The target was an acylphosphatase from Planctomycetota.

Target sequence: MSIESNQERCCVSDITERILFSGKVQGVGFRWTTERIAARLFLRGFVCNLPDGRVETVVAGSAVSIQQLVEKLQERFGLGLTDVQRQTLEPAHEFTEFVIRR

Starting minibinder sequence: SIDDWSLNDALDFAYYIKYEYPNHPNIIKIFRKHDIDALLPSDEPDKKKLKKLKKYAKIIKKALQ

Predicted structure:
Amino acid sequence: MSIESNQERCCVSDITERILFSGKVQGVGFRWTTERIAARLFLRGFVCNLPDGRVETVVAGSAVSIQQLVEKLQERFGLGLTDVQRQTLEPAHEFTEFVIRR
Amino acid sequence: SIDDWSLNDALDFAYYIKYEYPNHPNIIKIFRKHDIDALLPSDEPDKKKLKKLKKYAKIIKKALQ
């Protein structure tokens, strides 16, 4: 394996998304669940409650893993999760871990 | 630190624990002993509810160590 192959895999596969979750998403276990799922998927970034009642996550990793995070949250929270707005951030952000911000 | 939690932080933790550990014997006992399931949606005044939830979160964290 070459140094270029490792560097290409790291750079090409990672994106950063800002995701806004609306609905009954604060005070229902959403942030802790997000952190747990993100850790299992090797995603980095943060999740926080917004003053307007939404939850924001900024998450870095593979597009496949980010999609899995969203799908697992939709599955777990069901009808309580009424909207998901997603935006890819350019350039991609670097984070070393996934944390809950308060 | 649990001492700095808002009500939303404390509710988040309790709901998360309920769903993450549905079959953990010690967690089930703690929820039953303190009637935590009834506390989560309750109309109890926010300050009193928060104090209880912080206390129970400390107990839960010790049980998971």

All structures and changes in binding were predicted by computation, and none was confirmed by measurement.

## Step 1

Tyr15Ile and Tyr16Ile were made in the starting binder, which served as the reference (the best design so far). Tyr15 had packed against target Val28, and Tyr16 against target Trp32, Thr33 and Arg36. The pair was predicted to be strongly affinity-reducing. No reliable complex emerged, perhaps because short, branched isoleucines could not cover the same surface as the rings.

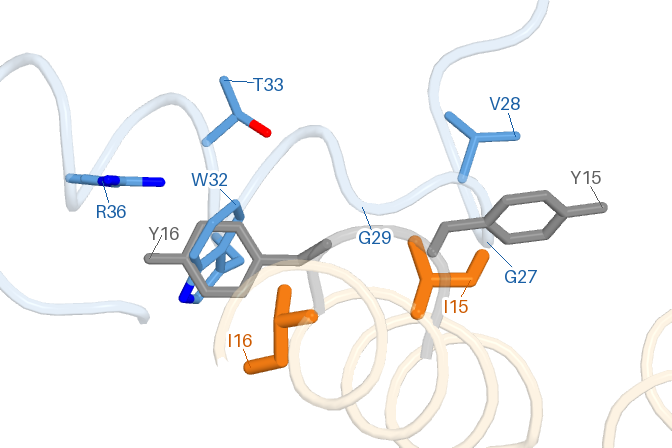
Tyr15Ile and Tyr16Ile beside target Val28, Trp32, Thr33 and Arg36, with old side chains gray, new ones orange and target residues blue. Each close-up shows one of several predicted models, with close polar atoms joined by dashes; the text counts only contacts that most of the models share.

## Step 2

Asp12Lys and Glu20Ile replaced two binder acids. Asp12 had hydrogen-bonded to the backbone of the target's Gly27–Val28–Gly29 loop and formed a salt bridge with target Arg31, while Glu20 had paired with target Arg36 and Arg40. Predicted binding was judged far worse than the reference's. The variant could not be placed with confidence; lysine probably suited neither the loop's backbone NH groups nor the neighboring arginine.

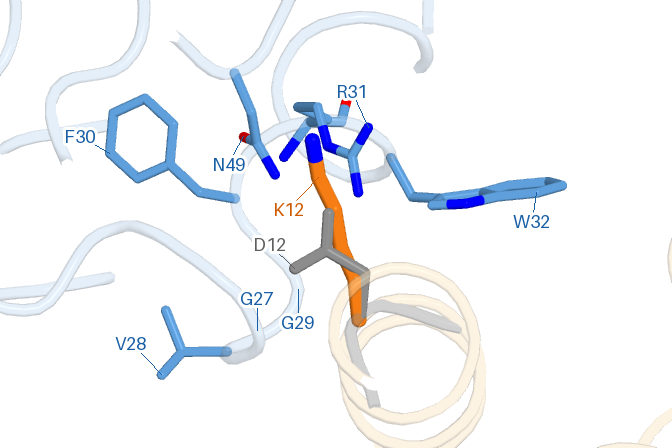
Asp12Lys overlaid on the reference pose, near target Gly27 to Trp32.

## Step 3

Asp12Asn and Glu20Asp changed the same loop-binding and arginine-binding residues more conservatively. By the model's reckoning, this was a much weaker binder, and its position was uncertain. Asparagine kept aspartate's shape but not its charge, which may have been essential, although the shorter acid at position 20 could also have contributed.

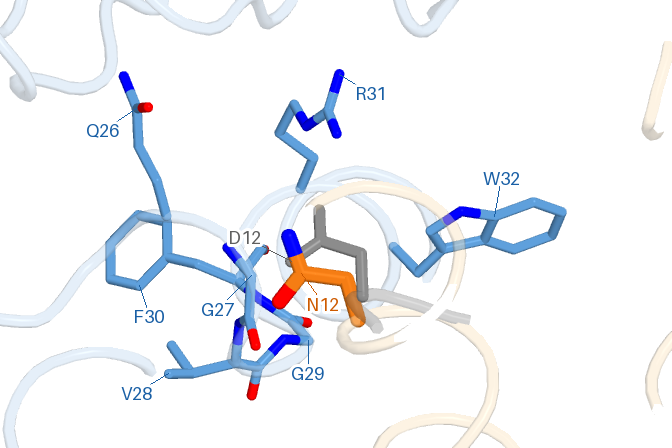
Asp12Asn overlaid on the reference pose, near target Gln26 to Trp32.

## Step 4

Asn8Ser and Phe13Asn came next in the binder's first helix. Asn8 had hydrogen-bonded to target Gln26 and touched target Gly27, and Phe13 had rested on target Trp32. The model suggested more potent binding, and this variant became the reference. Ser8 made a backbone hydrogen bond with target Arg31 and another hydrogen bond with target Asn49, while Asn13 still touched Trp32. Smaller side chains may have let the helix settle more favorably, but neither substitution could be credited alone.

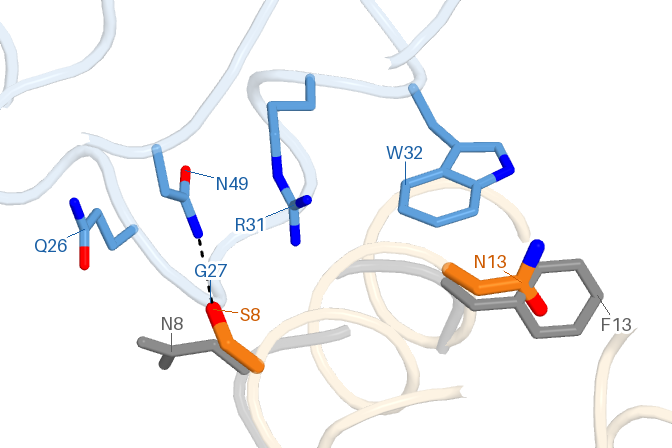
Asn8Ser and Phe13Asn among target Gln26, Gly27, Arg31, Trp32 and Asn49.

## Step 5

Leu11Tyr and Asp12Pro altered binder residues facing the target loop: Leu11 had packed against Gly27, and Asp12's backbone bonds now extended to Arg31. With these substitutions, recognition was expected to deteriorate sharply. No dependable arrangement was found. Proline removed the carboxylate and probably distorted the helix, and tyrosine may have crowded the loop.

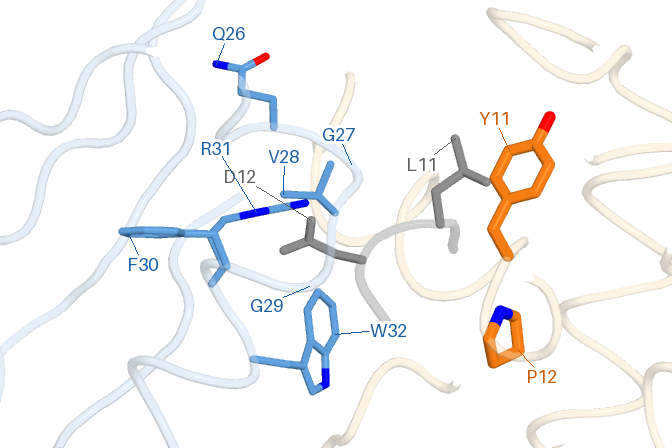
Leu11Tyr and Asp12Pro overlaid on the reference pose, near target Gln26 to Trp32.

## Step 6

Asp4Asn and Asn13Asp exchanged acid and amide at two binder positions. Asp4 had grazed target Arg102, and Asn13 had touched target Trp32. The prediction classed the pair as strongly affinity-reducing, with no trustworthy binding geometry. A charge against the tryptophan ring may have been costly, as may the loss of one near the arginine.

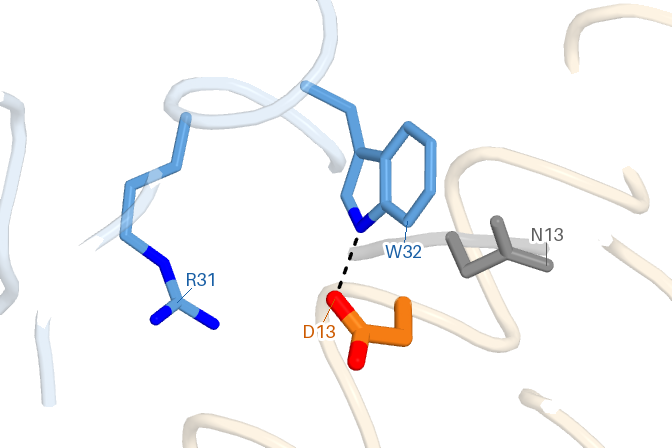
Asn13Asp beside target Arg31 and Trp32.

## Step 7

Asp4Glu lengthened the binder acid near target Arg102, and Glu20Phe replaced a salt bridge to target Arg36 with an aromatic ring. Against the reference, computed binding was judged far worse. The complex was too uncertain to show which substitution was responsible.

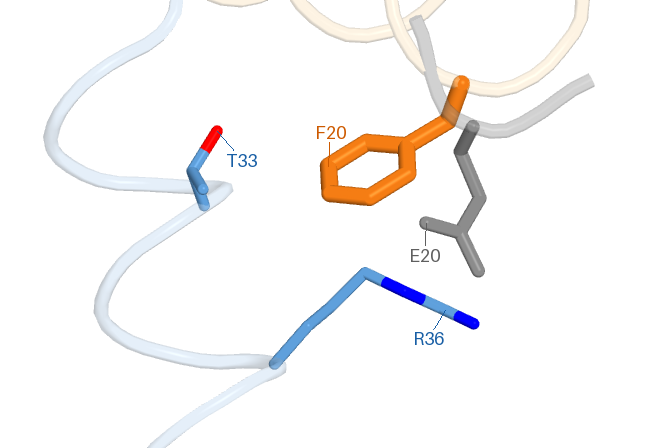
Glu20Phe beside target Thr33 and Arg36.

## Step 8

Asp12Glu and Tyr19Met changed the binder's loop-binding acid and a tyrosine that just reached target Arg76. The model rated this variant a much weaker binder and could not dock it convincingly. Since glutamate retained the charge, the loop may also have required aspartate's exact length, though Met19 could have shared the blame.

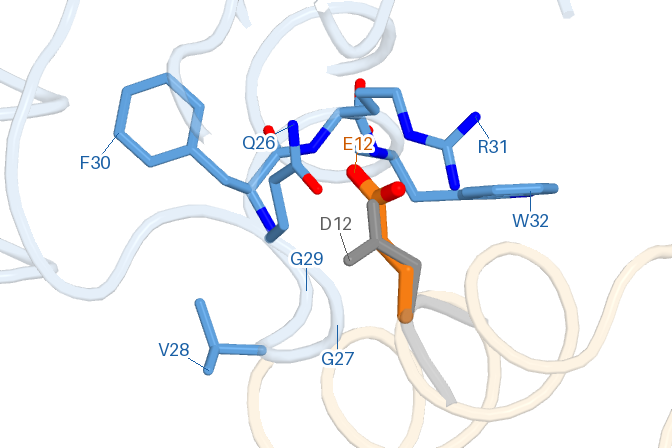
Asp12Glu overlaid on the reference pose, near target Gln26 to Trp32.

## Step 9

Trp5Met and Tyr19Leu removed two binder rings, the first packed against target Trp32 and the second lightly touching target Arg76. The variant was predicted to be far less potent at binding, and no credible complex resulted. Aliphatic side chains may have been poor substitutes for flat rings against tryptophan and arginine.

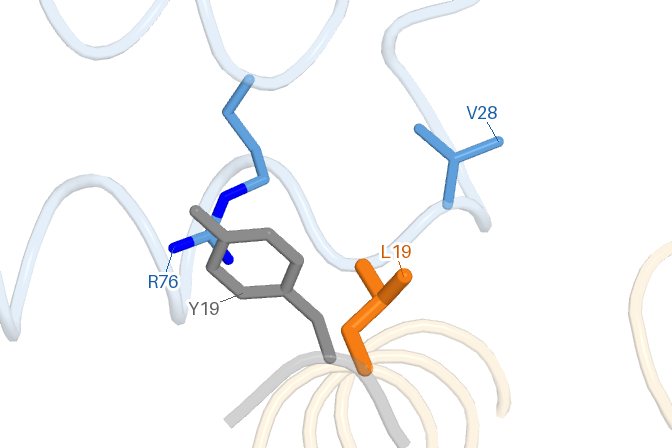
Tyr19Leu beside target Val28 and Arg76.

## Step 10

Asp4Glu was paired with Tyr19Phe, at binder positions in marginal contact with target Arg102 and Arg76, respectively. Recognition was expected to deteriorate greatly. Phe19 packed against Arg76, whereas Glu4 made no persistent contact. These small differences did not explain the loss, although its recurrence cast suspicion on Asp4Glu.

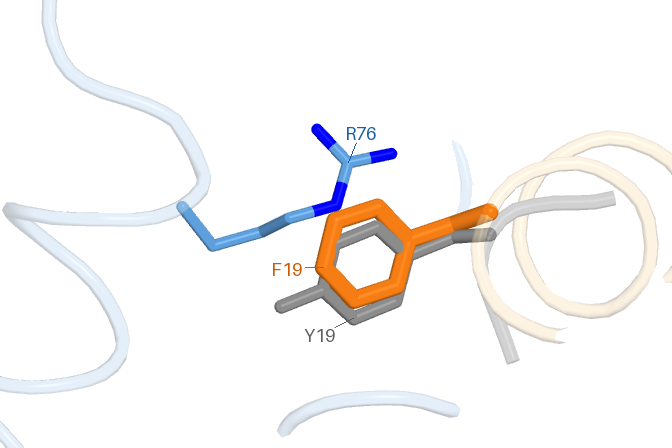
Tyr19Phe beside target Arg76.

## Step 11

Glu20Phe was combined with Lys52Ile. Binder Glu20 had formed a salt bridge with target Arg36, while Lys52, in the binder's fourth helix, had no lasting target contact. The pair was predicted to be affinity-enhancing and was carried forward. Phe20 packed against target Thr33 and Arg36, and binder Tyr16 gained a hydrogen bond to Arg36; Ile52 stayed off the interface. Arginine offers a flat face and a hydrocarbon stem as well as a charge, so a ring plausibly suited it. The contrast with step 7 suggested that Asp4Glu had been harmful there, or that Ile52 helped here.

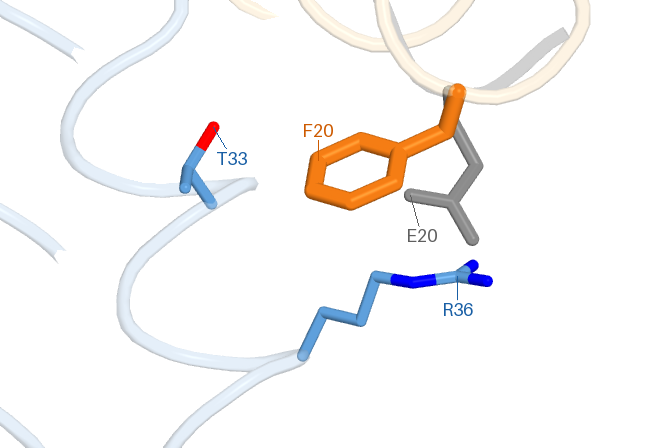
Glu20Phe with target Thr33 and Arg36.

## Step 12

Asp12Tyr and Tyr19Glu replaced the binder acid held by the target loop and the ring lying on target Arg76. Modelled binding was judged far worse than the reference's. The binder adopted a different pose, with Tyr12 packing against target Arg18 and Leu89 and hydrogen-bonding to target Glu56, and Glu19 pairing with target Arg101. The original site probably could not accommodate a bulky, neutral residue at position 12.

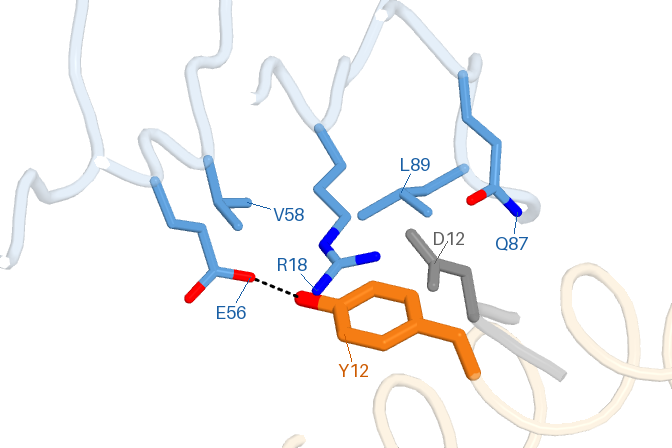
Asp12Tyr with the binders superimposed, near target Arg18, Glu56, Val58, Gln87 and Leu89.

## Step 13

His34Leu, in a binder loop, and Lys48Arg, in its fourth helix, changed residues with no steady hold on the target. By the model's reckoning, the variant was a stronger binder, and it became the reference. Neither new residue engaged the target consistently, so direct contacts did not explain the gain; an effect on the binder's own fold was possible.

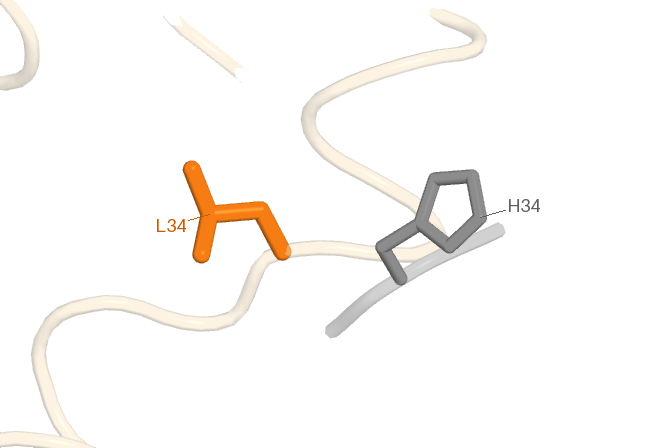
His34Leu with the binders superimposed and no target residue near enough to draw.

## Step 14

Leu11Ala and Phe20Ile shrank binder side chains that had covered target Gly27 and target Thr33 and Arg36, respectively. The model indicated much less potent binding and gave no well-defined complex. Both substitutions probably sacrificed packing, with alanine too short to reach the glycine and isoleucine lacking a flat face for the arginine.

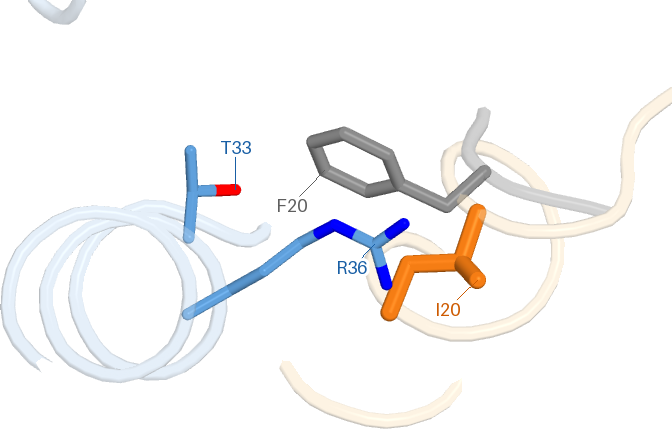
Phe20Ile overlaid on the reference pose, near target Thr33 and Arg36.

## Step 15

Phe20Leu and Tyr21Met replaced the binder ring on target Thr33 and Arg36 and a neighbor that brushed Arg36. Recognition was expected to deteriorate severely, and the binder's placement was unresolved. As in step 14, hydrophobicity alone seemed unable to replace Phe20, although the second substitution again confounded the comparison.

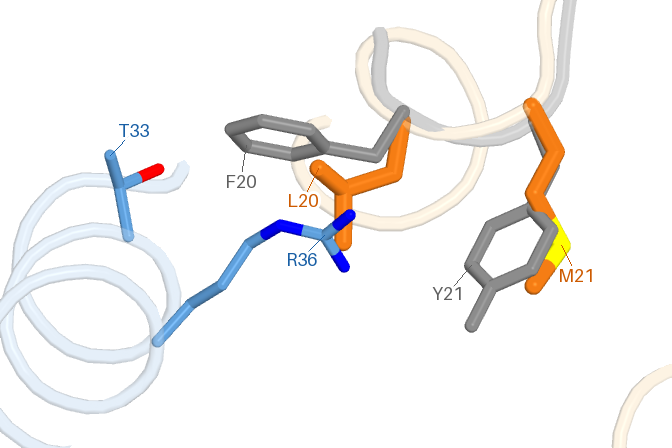
Phe20Leu and Tyr21Met overlaid on the reference pose, near target Thr33 and Arg36.

## Step 16

Leu11Met changed the binder residue on target Gly27. Tyr16Phe removed the hydroxyl from a ring that had packed against target Trp32, Thr33 and Arg36 and hydrogen-bonded to Arg36. The pair was predicted to be strongly affinity-reducing. Both residues kept their packing partners, but the hydrogen bond disappeared, as did binder Trp5's contact with target Arg102 and binder Asn13's hydrogen bond to Trp32. The hydroxyl may have steadied the wider interface, though an effect of methionine could not be excluded.

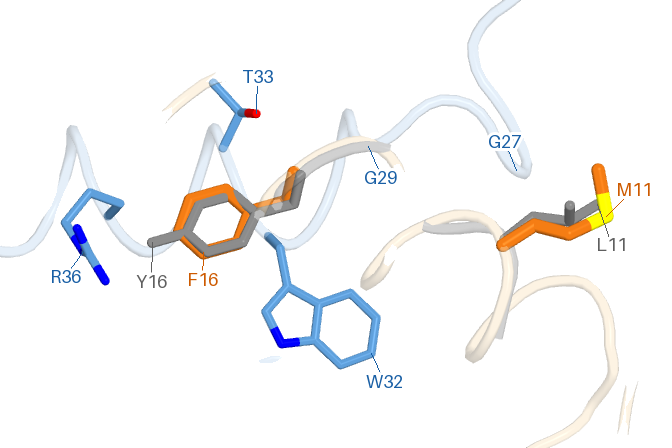
Leu11Met and Tyr16Phe among target Gly27, Gly29, Trp32, Thr33 and Arg36.

## What the predictions favored

The best design came from step 13 and carried Asn8Ser, Phe13Asn, Glu20Phe, His34Leu, Lys48Arg and Lys52Ile. It was predicted to bind far better than the starting binder, through a confidently modelled interface.

Final sequence: SIDDWSLSDALDNAYYIKYFYPNHPNIIKIFRKLDIDALLPSDEPDKRKLKILKKYAKIIKKALQ

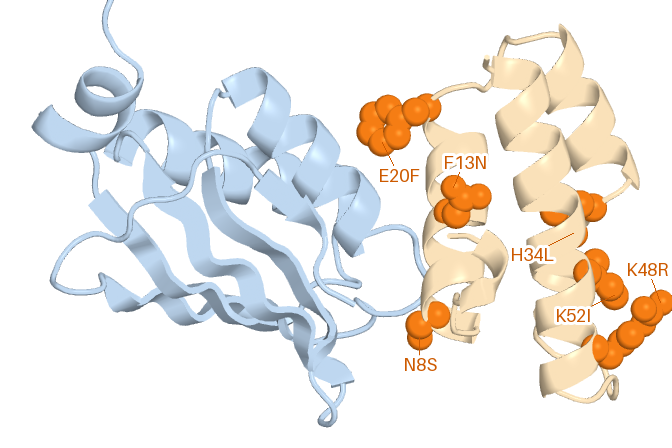
The final complex, with the target pale blue, the binder pale orange and side chains that differ from the start as orange spheres.

The predictions favored a binder helix that presented Asp12 to the backbone of target Gly27, Val28, Gly29 and Arg31, and to the charge of Arg31. Every variant replacing this short acid fared far worse. Around it, binder Asp9 paired with target Arg31 and Arg102, Leu11 covered target Gly27, and Asn13 offered a neutral hydrogen-bonding partner to target Trp32.

Aromatic binder residues supplied most of the remaining interface: Trp5 on target Trp32 and Arg102, Tyr15 on target Val28, Tyr19 on target Arg76, and Tyr16 and Phe20 on target Thr33 and Arg36, with Tyr16 also lying on Trp32 and hydrogen-bonding to Arg36.

Because substitutions were always paired, individual preferences remained inferences. With that caveat, the predictions argued against changing the charge or length of binder Asp12, replacing Asp4 or Leu11, placing an acid at position 13, removing the hydroxyl of Tyr16, or exchanging the interface rings for aliphatic side chains.